# Minibinder designs against a TetR/AcrR family regulator

The target is a TetR/AcrR family transcriptional regulator C-terminal domain-containing protein.

Target sequence: MATRPLLGPNSLARSEYFYAVLDRAGLEGPRVTAAVGSLTYYGKGYAATENIWRGLRHDPAQEAELRDQAQRFIDRRAAAHPALARHAQLTNGDFDGSFALGLETILDGIEARIGR

Starting binder: GIDDDEPMSPEEAIERIREEMEKQMKKNRHSGGGGPRSFFAIFILLQMLKAVENGEIPMSPEDEEELLSILSKMRSEDPSLFALALSLV

The two are predicted to dock like this:
């Protein structure tokens, strides 16, 4: 059974880089750790689903069809969960765009805390 | 810190972090993969099934059968991702 990659030596160097950059920019106190944590958990969560995906045989067309079936099922029940139906976007195939939107949300929050 | 004698603008810091995060994610990206969205599709449907089973929402027998059919196909297509989603419900 394939396993997720273990934390390598570059992960510590990446953490040090984020700490140093944010410290140099003027983020202070426990906000530095919180910011690095938020970036780390976001990146790891996104990568974990990608790594599991890469470790299995997949039919991309069948995978996309199952996401489409899920979206249609949710849409037919929109009255019960209207916000979920409106926003889930399970058929959206733009991974880089979706990653970037979440990252920008985190980065905007970090930037707002610098020098405050 | 003492180590940070050279200040950096907030804009430069954010850009450096963005570049590193995007570099790491692009290195891990693969064609045809819908991992995070496939995960959320499974996760959402499992939460709906749990809510139906707990009596928190009503669902017709026809809709419940369809939900179970979709989930069964998802489990067959990607058992490890399904197990991950199930562990979080």
């Amino acid at each position: 059974m394939a396993t997720r990659p273990l934390l390598g030596p570059n992960s510590l160097a990446r953490s040090e880089y984020f700490y140093a950059v944010l410290d140099r920019a003027g983020l202070e106190g426990p906000r530095v750790t919180a910011a690095v944590g938020s970036l780390t958990y976001y990146g790891k969560g996104y990568a974990a689903t990608e790594n599991i995906w890469r470790g299995l045989r997949h039919d991309p067309a069948q995978e996309a069809e199952l996401r489409d079936q899920a979206q249609r099922f949710i849409d037919r029940r929109a009255a019960a969960h209207p916000a979920l139906a409106r926003h889930a976007q399970l058929t959206n195939g733009d991974f880089d765009g979706s990653f970037a939107l979440g990252l920008e949300t985190i980065l905007d929050g970090i930037e707002a805390r610098i020098g405050r | 810190g003492i180590d940070d004698d050279e200040p950096m603008s907030p804009e430069e810091a954010i850009e450096r972090i963005r570049e590193e995060m995007e570099k790491q994610m692009k290195k891990n990206r693969h064609s045809g993969g819908g991992g995070p969205r496939s995960f959320f599709a499974i996760f959402i449907l499992l939460q709906m099934l749990k809510a139906v089973e707990n009596g928190e929402i009503p669902m017709s027998p026809e809709d419940e059968e369809e939900l179970l059919s979709i989930l069964s196909k998802m489990r067959s297509e990607d058992p490890s991702l399904f197990a991950l989603a199930l562990s979080l419900v």

Every structure and binding outcome described here is a computational prediction, not a measurement.

## Helix 1, helix 2 and the nearby loops

Design 1 makes R16→M/R29→Y in the starting binder, the first parent. In helix 1, R16 lies against target Y17, near the like charge of target R24, while loop residue R29 forms a salt bridge with target D96. Predicted affinity is about the same, and the parent stays. M16 keeps the Y17 contact. Y29 hydrogen-bonds to the backbone of target Y46 and A47 and rests against A47, E50 and F95, which may offset the lost bridge.

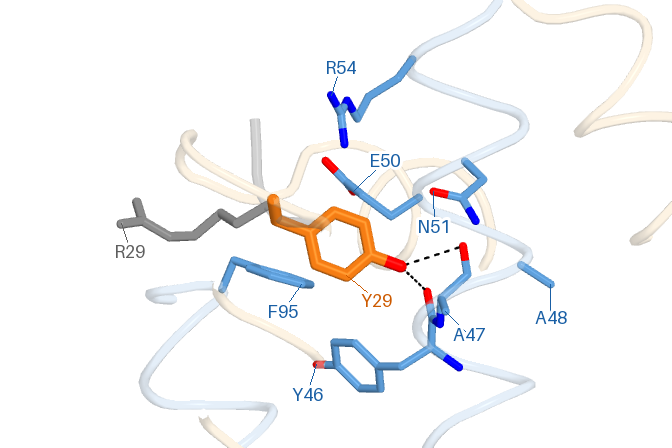
R29→Y near target Y46, A47, E50 and F95, with the old side chain gray, the new one orange and target residues blue. Here and below, any dashes link polar atoms that lie close in one sampled model; only those that persist from model to model count as bonds in the text.

Design 2, D4→N, neutralizes a loop residue that only grazes target R24. Computed binding is essentially unchanged, and the change is not kept. N4 has no lasting contact, suggesting that the charge here contributes little.

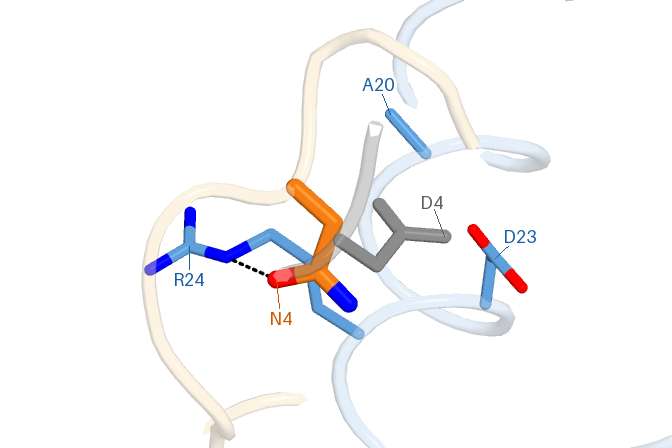
D4→N beside target A20, D23 and R24.

Design 3 tries R37→W in helix 2. The arginine contacts target L90, N92 and F95, with hydrogen bonds to S98 and the N92 backbone. By the model, this design is less likely to bind. W37 still reaches target N92 and S98 but loses L90, F95 and the backbone bond. A rigid ring probably follows this partly polar site less well than a flexible arginine.

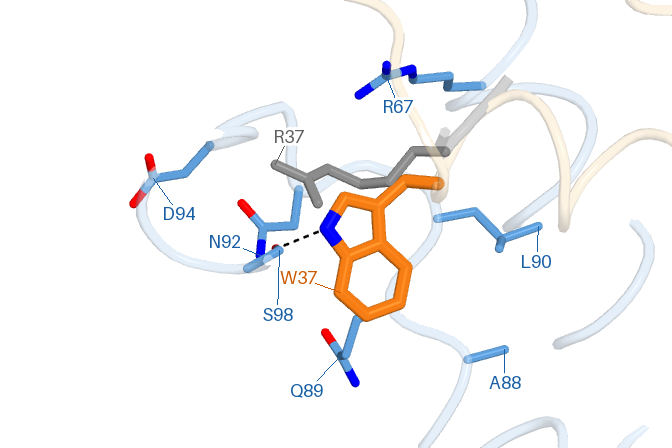
R37→W among target Q89, L90, N92 and S98.

Design 4 combines M8→V/E20→R. M8 leans on target R24, their backbones hydrogen-bonded, and E20 touches target F18 and pairs with R14. Predicted affinity holds level, so neither change is kept. V8 retains the R24 contacts and adds target A25, while R20 lies against target Y17 and F18, without the salt bridge. Gains and losses may cancel.

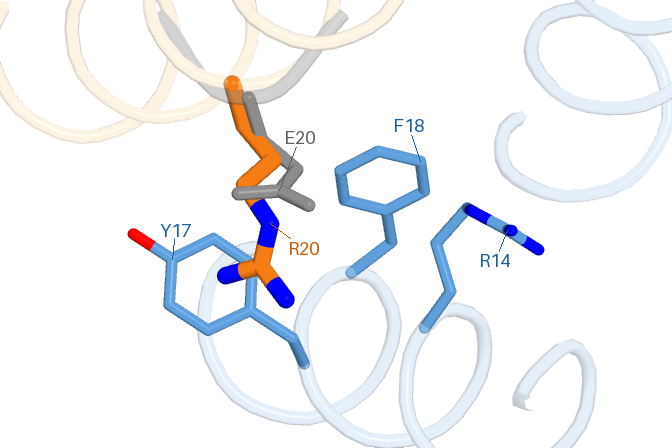
E20→R with target R14, Y17 and F18.

## Around helix 3, with changes in and near helices 1 and 4

Design 5 places I57→E in the loop before helix 3, where isoleucine only brushes target R77 and H81. Computed binding goes up, and this becomes the parent. E57 forms a salt bridge with R77 and hydrogen-bonds to H81. A carboxylate likely suits this basic, polar patch better than a hydrocarbon, which can make neither interaction.

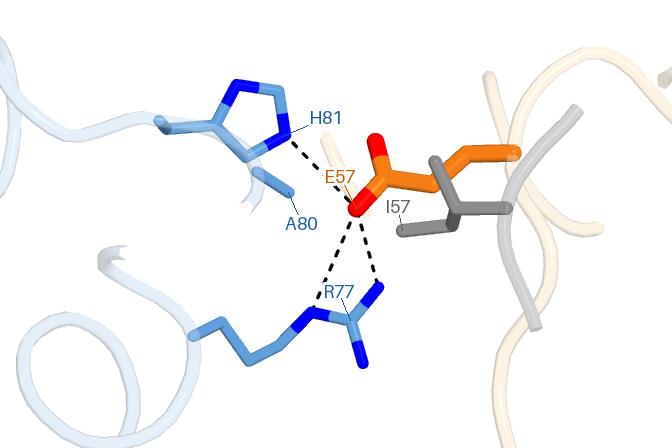
I57→E next to target R77, A80 and H81.

Design 6 carries E6→D/S80→G. The backbone of E6 hydrogen-bonds to target R24, whereas S80, in helix 4, has no regular partner. The model finds it about as likely to bind as the parent, which stays. D6 skims target R24 and G80 skims target R54, so both positions appear tolerant of these changes.

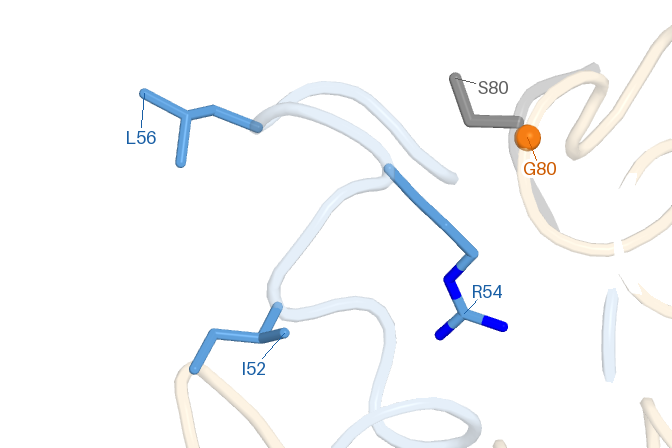
S80→G near target I52, R54 and L56.

Design 7 makes I17→M/E57→V. I17 sits in helix 1 against target F18, V21, L22, L39 and L107, and E57 holds target R77 and H81. Predicted affinity is lower. M17 reaches the same hydrophobic residues, but V57 loses hold of the target. The missing glutamate interactions are the likelier cause, although a cost from methionine cannot be excluded.

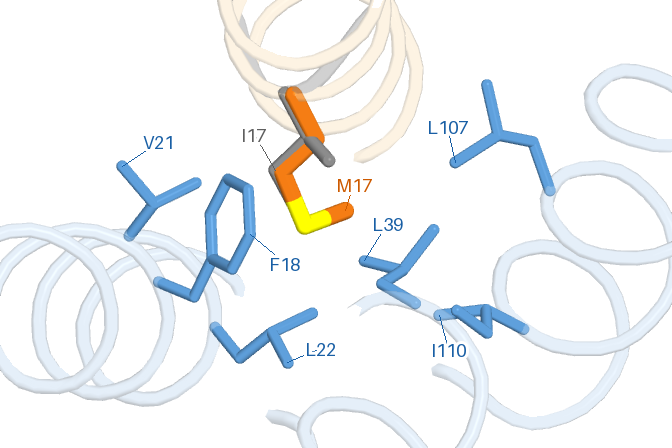
I17→M among target F18, V21, L22, L39 and L107.

Design 8, R16→Y, replaces the arginine that lies on target Y17 near R24. Computed binding hardly moves, and the parent is retained. Y16 removes the like-charge pairing but makes only faint contact with Y17, perhaps an even trade. The earlier design with M16 also suggests that this charge matters little.

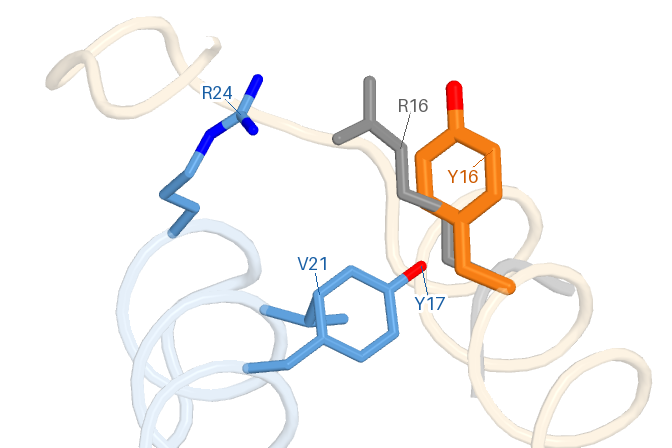
R16→Y beside target Y17, V21 and R24.

Design 9 introduces L67→F in helix 3, where leucine rests against target F73. Predicted affinity is far lower. F67 still meets F73, but binder M25, S38 and I44 lose their packing with target A47, R67 and I74, respectively. The larger ring may crowd the site and disturb how the other helices sit.

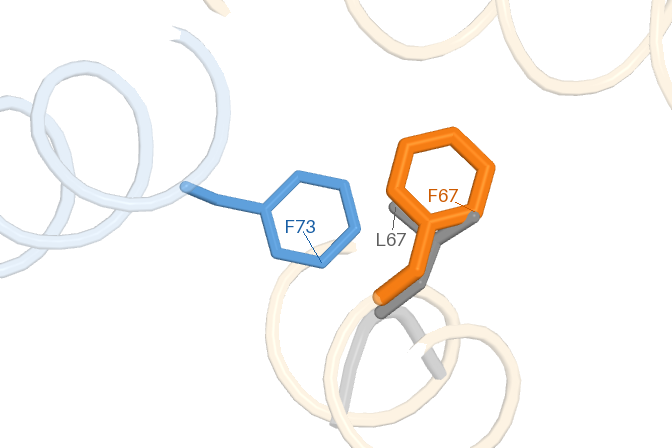
L67→F against target F73.

Design 10 joins E57→R/D63→N. Both acids form salt bridges with target R77; E57 also bonds to target H81, and D63 touches target F73. Computed binding goes down. The binder shifts, R57 finds no stable partner, and N63 moves to target L66 and Q69. Removing the acids and placing a positive charge near R77 plausibly explains the loss, though the two changes cannot be separated.

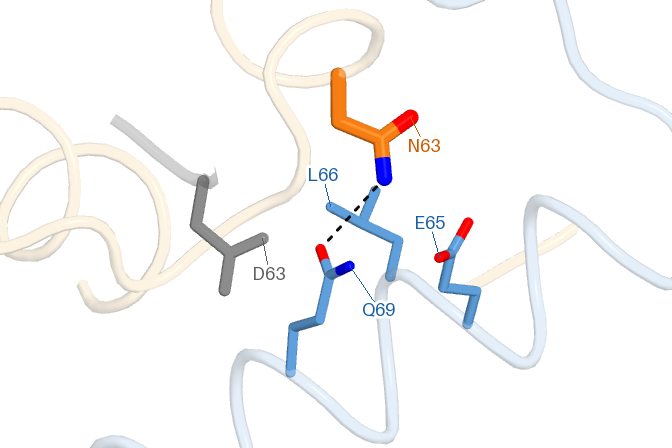
D63→N near target E65, L66 and Q69, with the old binder laid onto the new pose.

## The packing faces of helices 1 and 3 and the N-terminal loop

Design 11 makes M8→L/M74→F. M8 contacts target R24, and M74, in helix 3, contacts target L66. This design is more likely to bind, by the model, and becomes the parent. L8 keeps the backbone bond to target R24 and spreads onto V21 and A25, while F74 covers target L66 and R67. Broader nonpolar contact is the probable reason, but neither change can be credited alone. V8 also reached A25 in design 4, with no net gain.

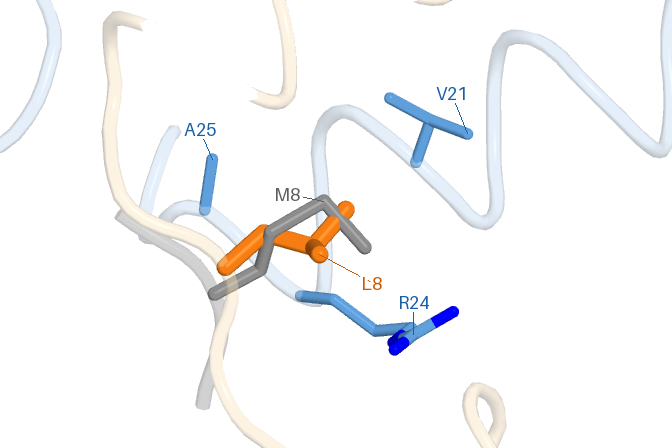
M8→L with target V21, R24 and A25.

Design 12 puts A13→L/I14→Y into helix 1. A13 lightly touches target V21 and A25, and I14 nestles against target L107, I110 and E111. Computed binding drops sharply. L13 presses on A25, Y14 keeps only L107, and binder P10 moves from target I114 to E111. Together, the larger side chains probably exceed the space under this helix.

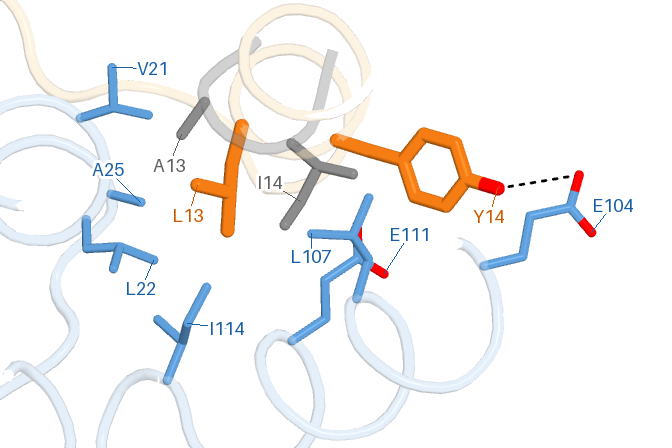
A13→L/I14→Y among target V21, A25, L107, E111 and I114.

Design 13 tries P10→I/I70→Q. P10, at the start of helix 1, touches target I114, and I70, in helix 3, lies on target Q69 and F73. Predicted affinity is much lower. The model cannot place the binder reliably, so no new contacts can explain the result. Losing a rigid helix-starting proline or adding polarity beside F73 could each be responsible.

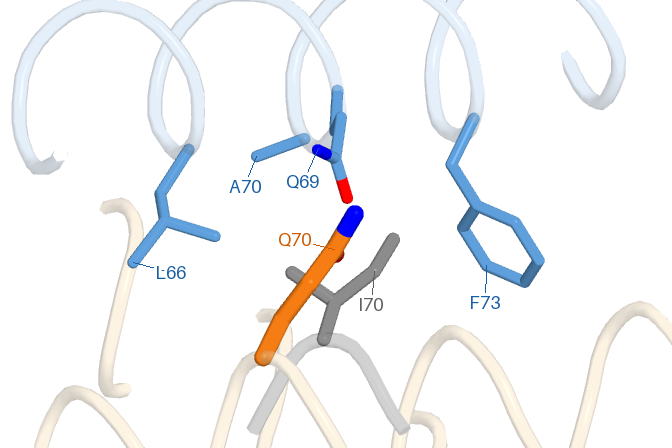
I70→Q near target L66, Q69, A70 and F73, with the variant laid onto the parent's pose.

## The junction of helices 1 and 2, and the N-terminal loop

Design 14, H30→A, shortens a loop residue that contacts target N51 and R54 in the current parent. The model rates it less likely to bind. A30 makes no persistent contact, presumably because a methyl group cannot reach these polar side chains.

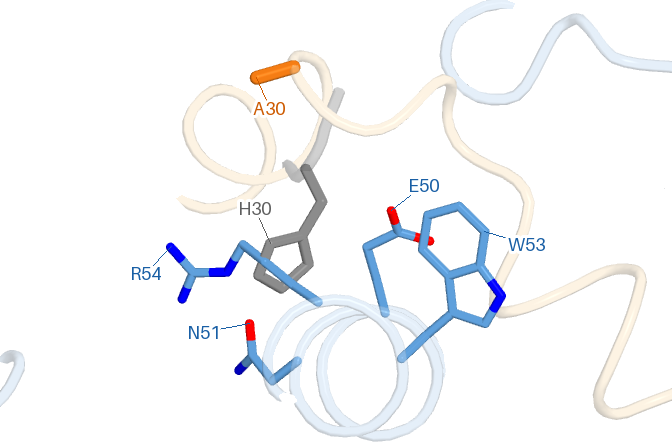
H30→A near target E50, N51, W53 and R54.

Design 15 makes H30→A/G34→K in the same parent. H30 touches target N51 and R54, while G34, opening helix 2, grazes target E50, W53, R67 and F95. Computed binding goes down. A30 again lacks a partner, and K34 only brushes F95. Since H30→A alone also produces a loss, the lysine's own effect is unclear, but it brings no rescue.

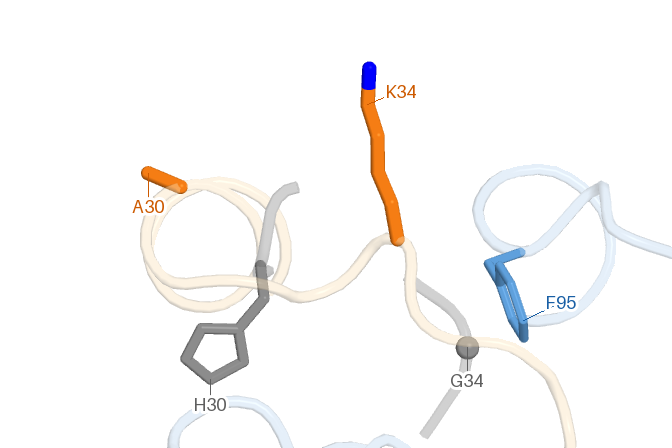
H30→A/G34→K with target F95, the old binder laid onto the new pose.

Design 16 combines D4→A/R29→K. D4 has a marginal contact with target R24, and R29 pairs with target D96. Predicted affinity is higher, and both changes are carried forward. A4 sits free of the target, and K29 trades D96 for target F95. The backbones of binder H30 and G32 gain hydrogen bonds to target E50, and binder S31 meets target R54. This resettled loop may explain the gain better than F95 contact, which Y29 also made without a net benefit. The neutral D4→N result points toward K29 but does not isolate it.

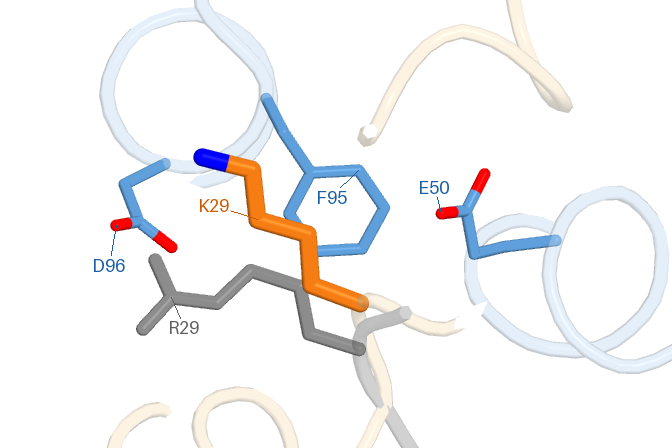
R29→K beside target E50, F95 and D96.

Design 17 makes L8→K/R37→N. L8 covers target V21, R24 and A25, while R37 touches target L90 and N92 and hydrogen-bonds to S98 and the Q89 backbone. Computed binding goes down, and the parent stays. K8 disengages, losing the backbone bond to target R24, which binder E6 and P7 now contact. N37 bonds to the backbone of target L90 and N92 but misses S98. Repulsion between K8 and R24, the shorter reach of asparagine, or both may be at work.

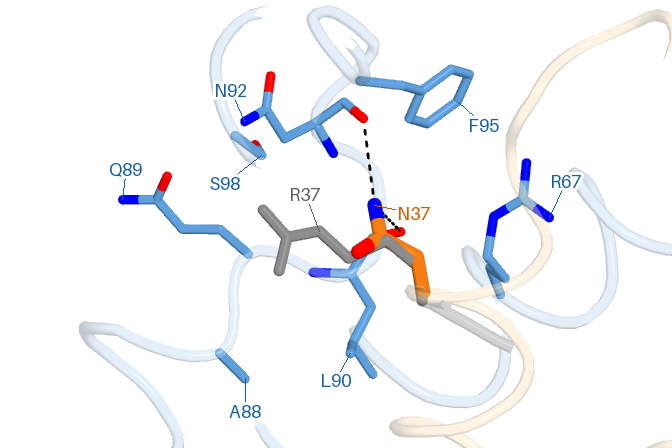
R37→N among target Q89, L90, N92 and S98.

## The whole interface

The best is design 16, which carries D4→A/M8→L/R29→K/I57→E/M74→F. Its predicted affinity is far higher than the starting binder's, and its interface is modelled with confidence.

Final binder: GIDADEPLSPEEAIERIREEMEKQMKKNKHSGGGGPRSFFAIFILLQMLKAVENGEEPMSPEDEEELLSILSKFRSEDPSLFALALSLV

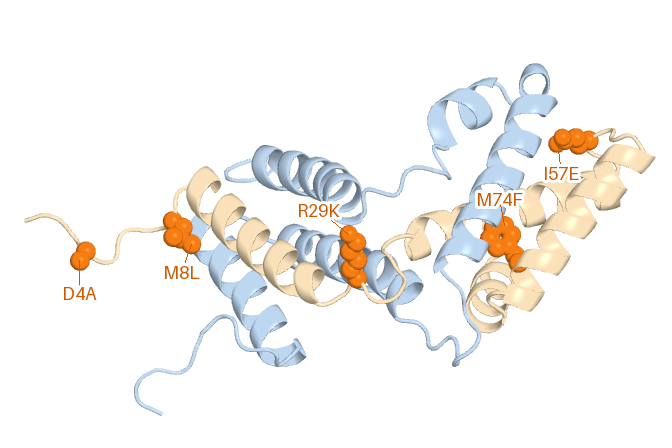
The final complex, with the target pale blue, the binder pale orange and side chains that differ from the start as orange spheres.

The predictions favor closely fitted nonpolar side chains along the helices. Binder I14, I17 and M21 cover the target surface around F18, L39 and L107, and binder L67 and I70 meet target F73. Leucine at binder position 8 and phenylalanine at 74 are favored as a pair. Extra bulk at 67, or at 13 and 14 together, is strongly disfavored, as is P10→I/I70→Q.

Among polar contacts, the predictions favor glutamate at binder position 57, facing target R77 and H81, over a nonpolar or positive side chain. They prefer arginine to tryptophan at 37 and histidine to alanine at 30, and they disfavor L8→K/R37→N. Lysine at 29, introduced with alanine at 4, accompanies a favored loop arrangement whose backbone hydrogen-bonds to target E50. Binder positions 6, 16 and 80 appear more forgiving of the changes tried.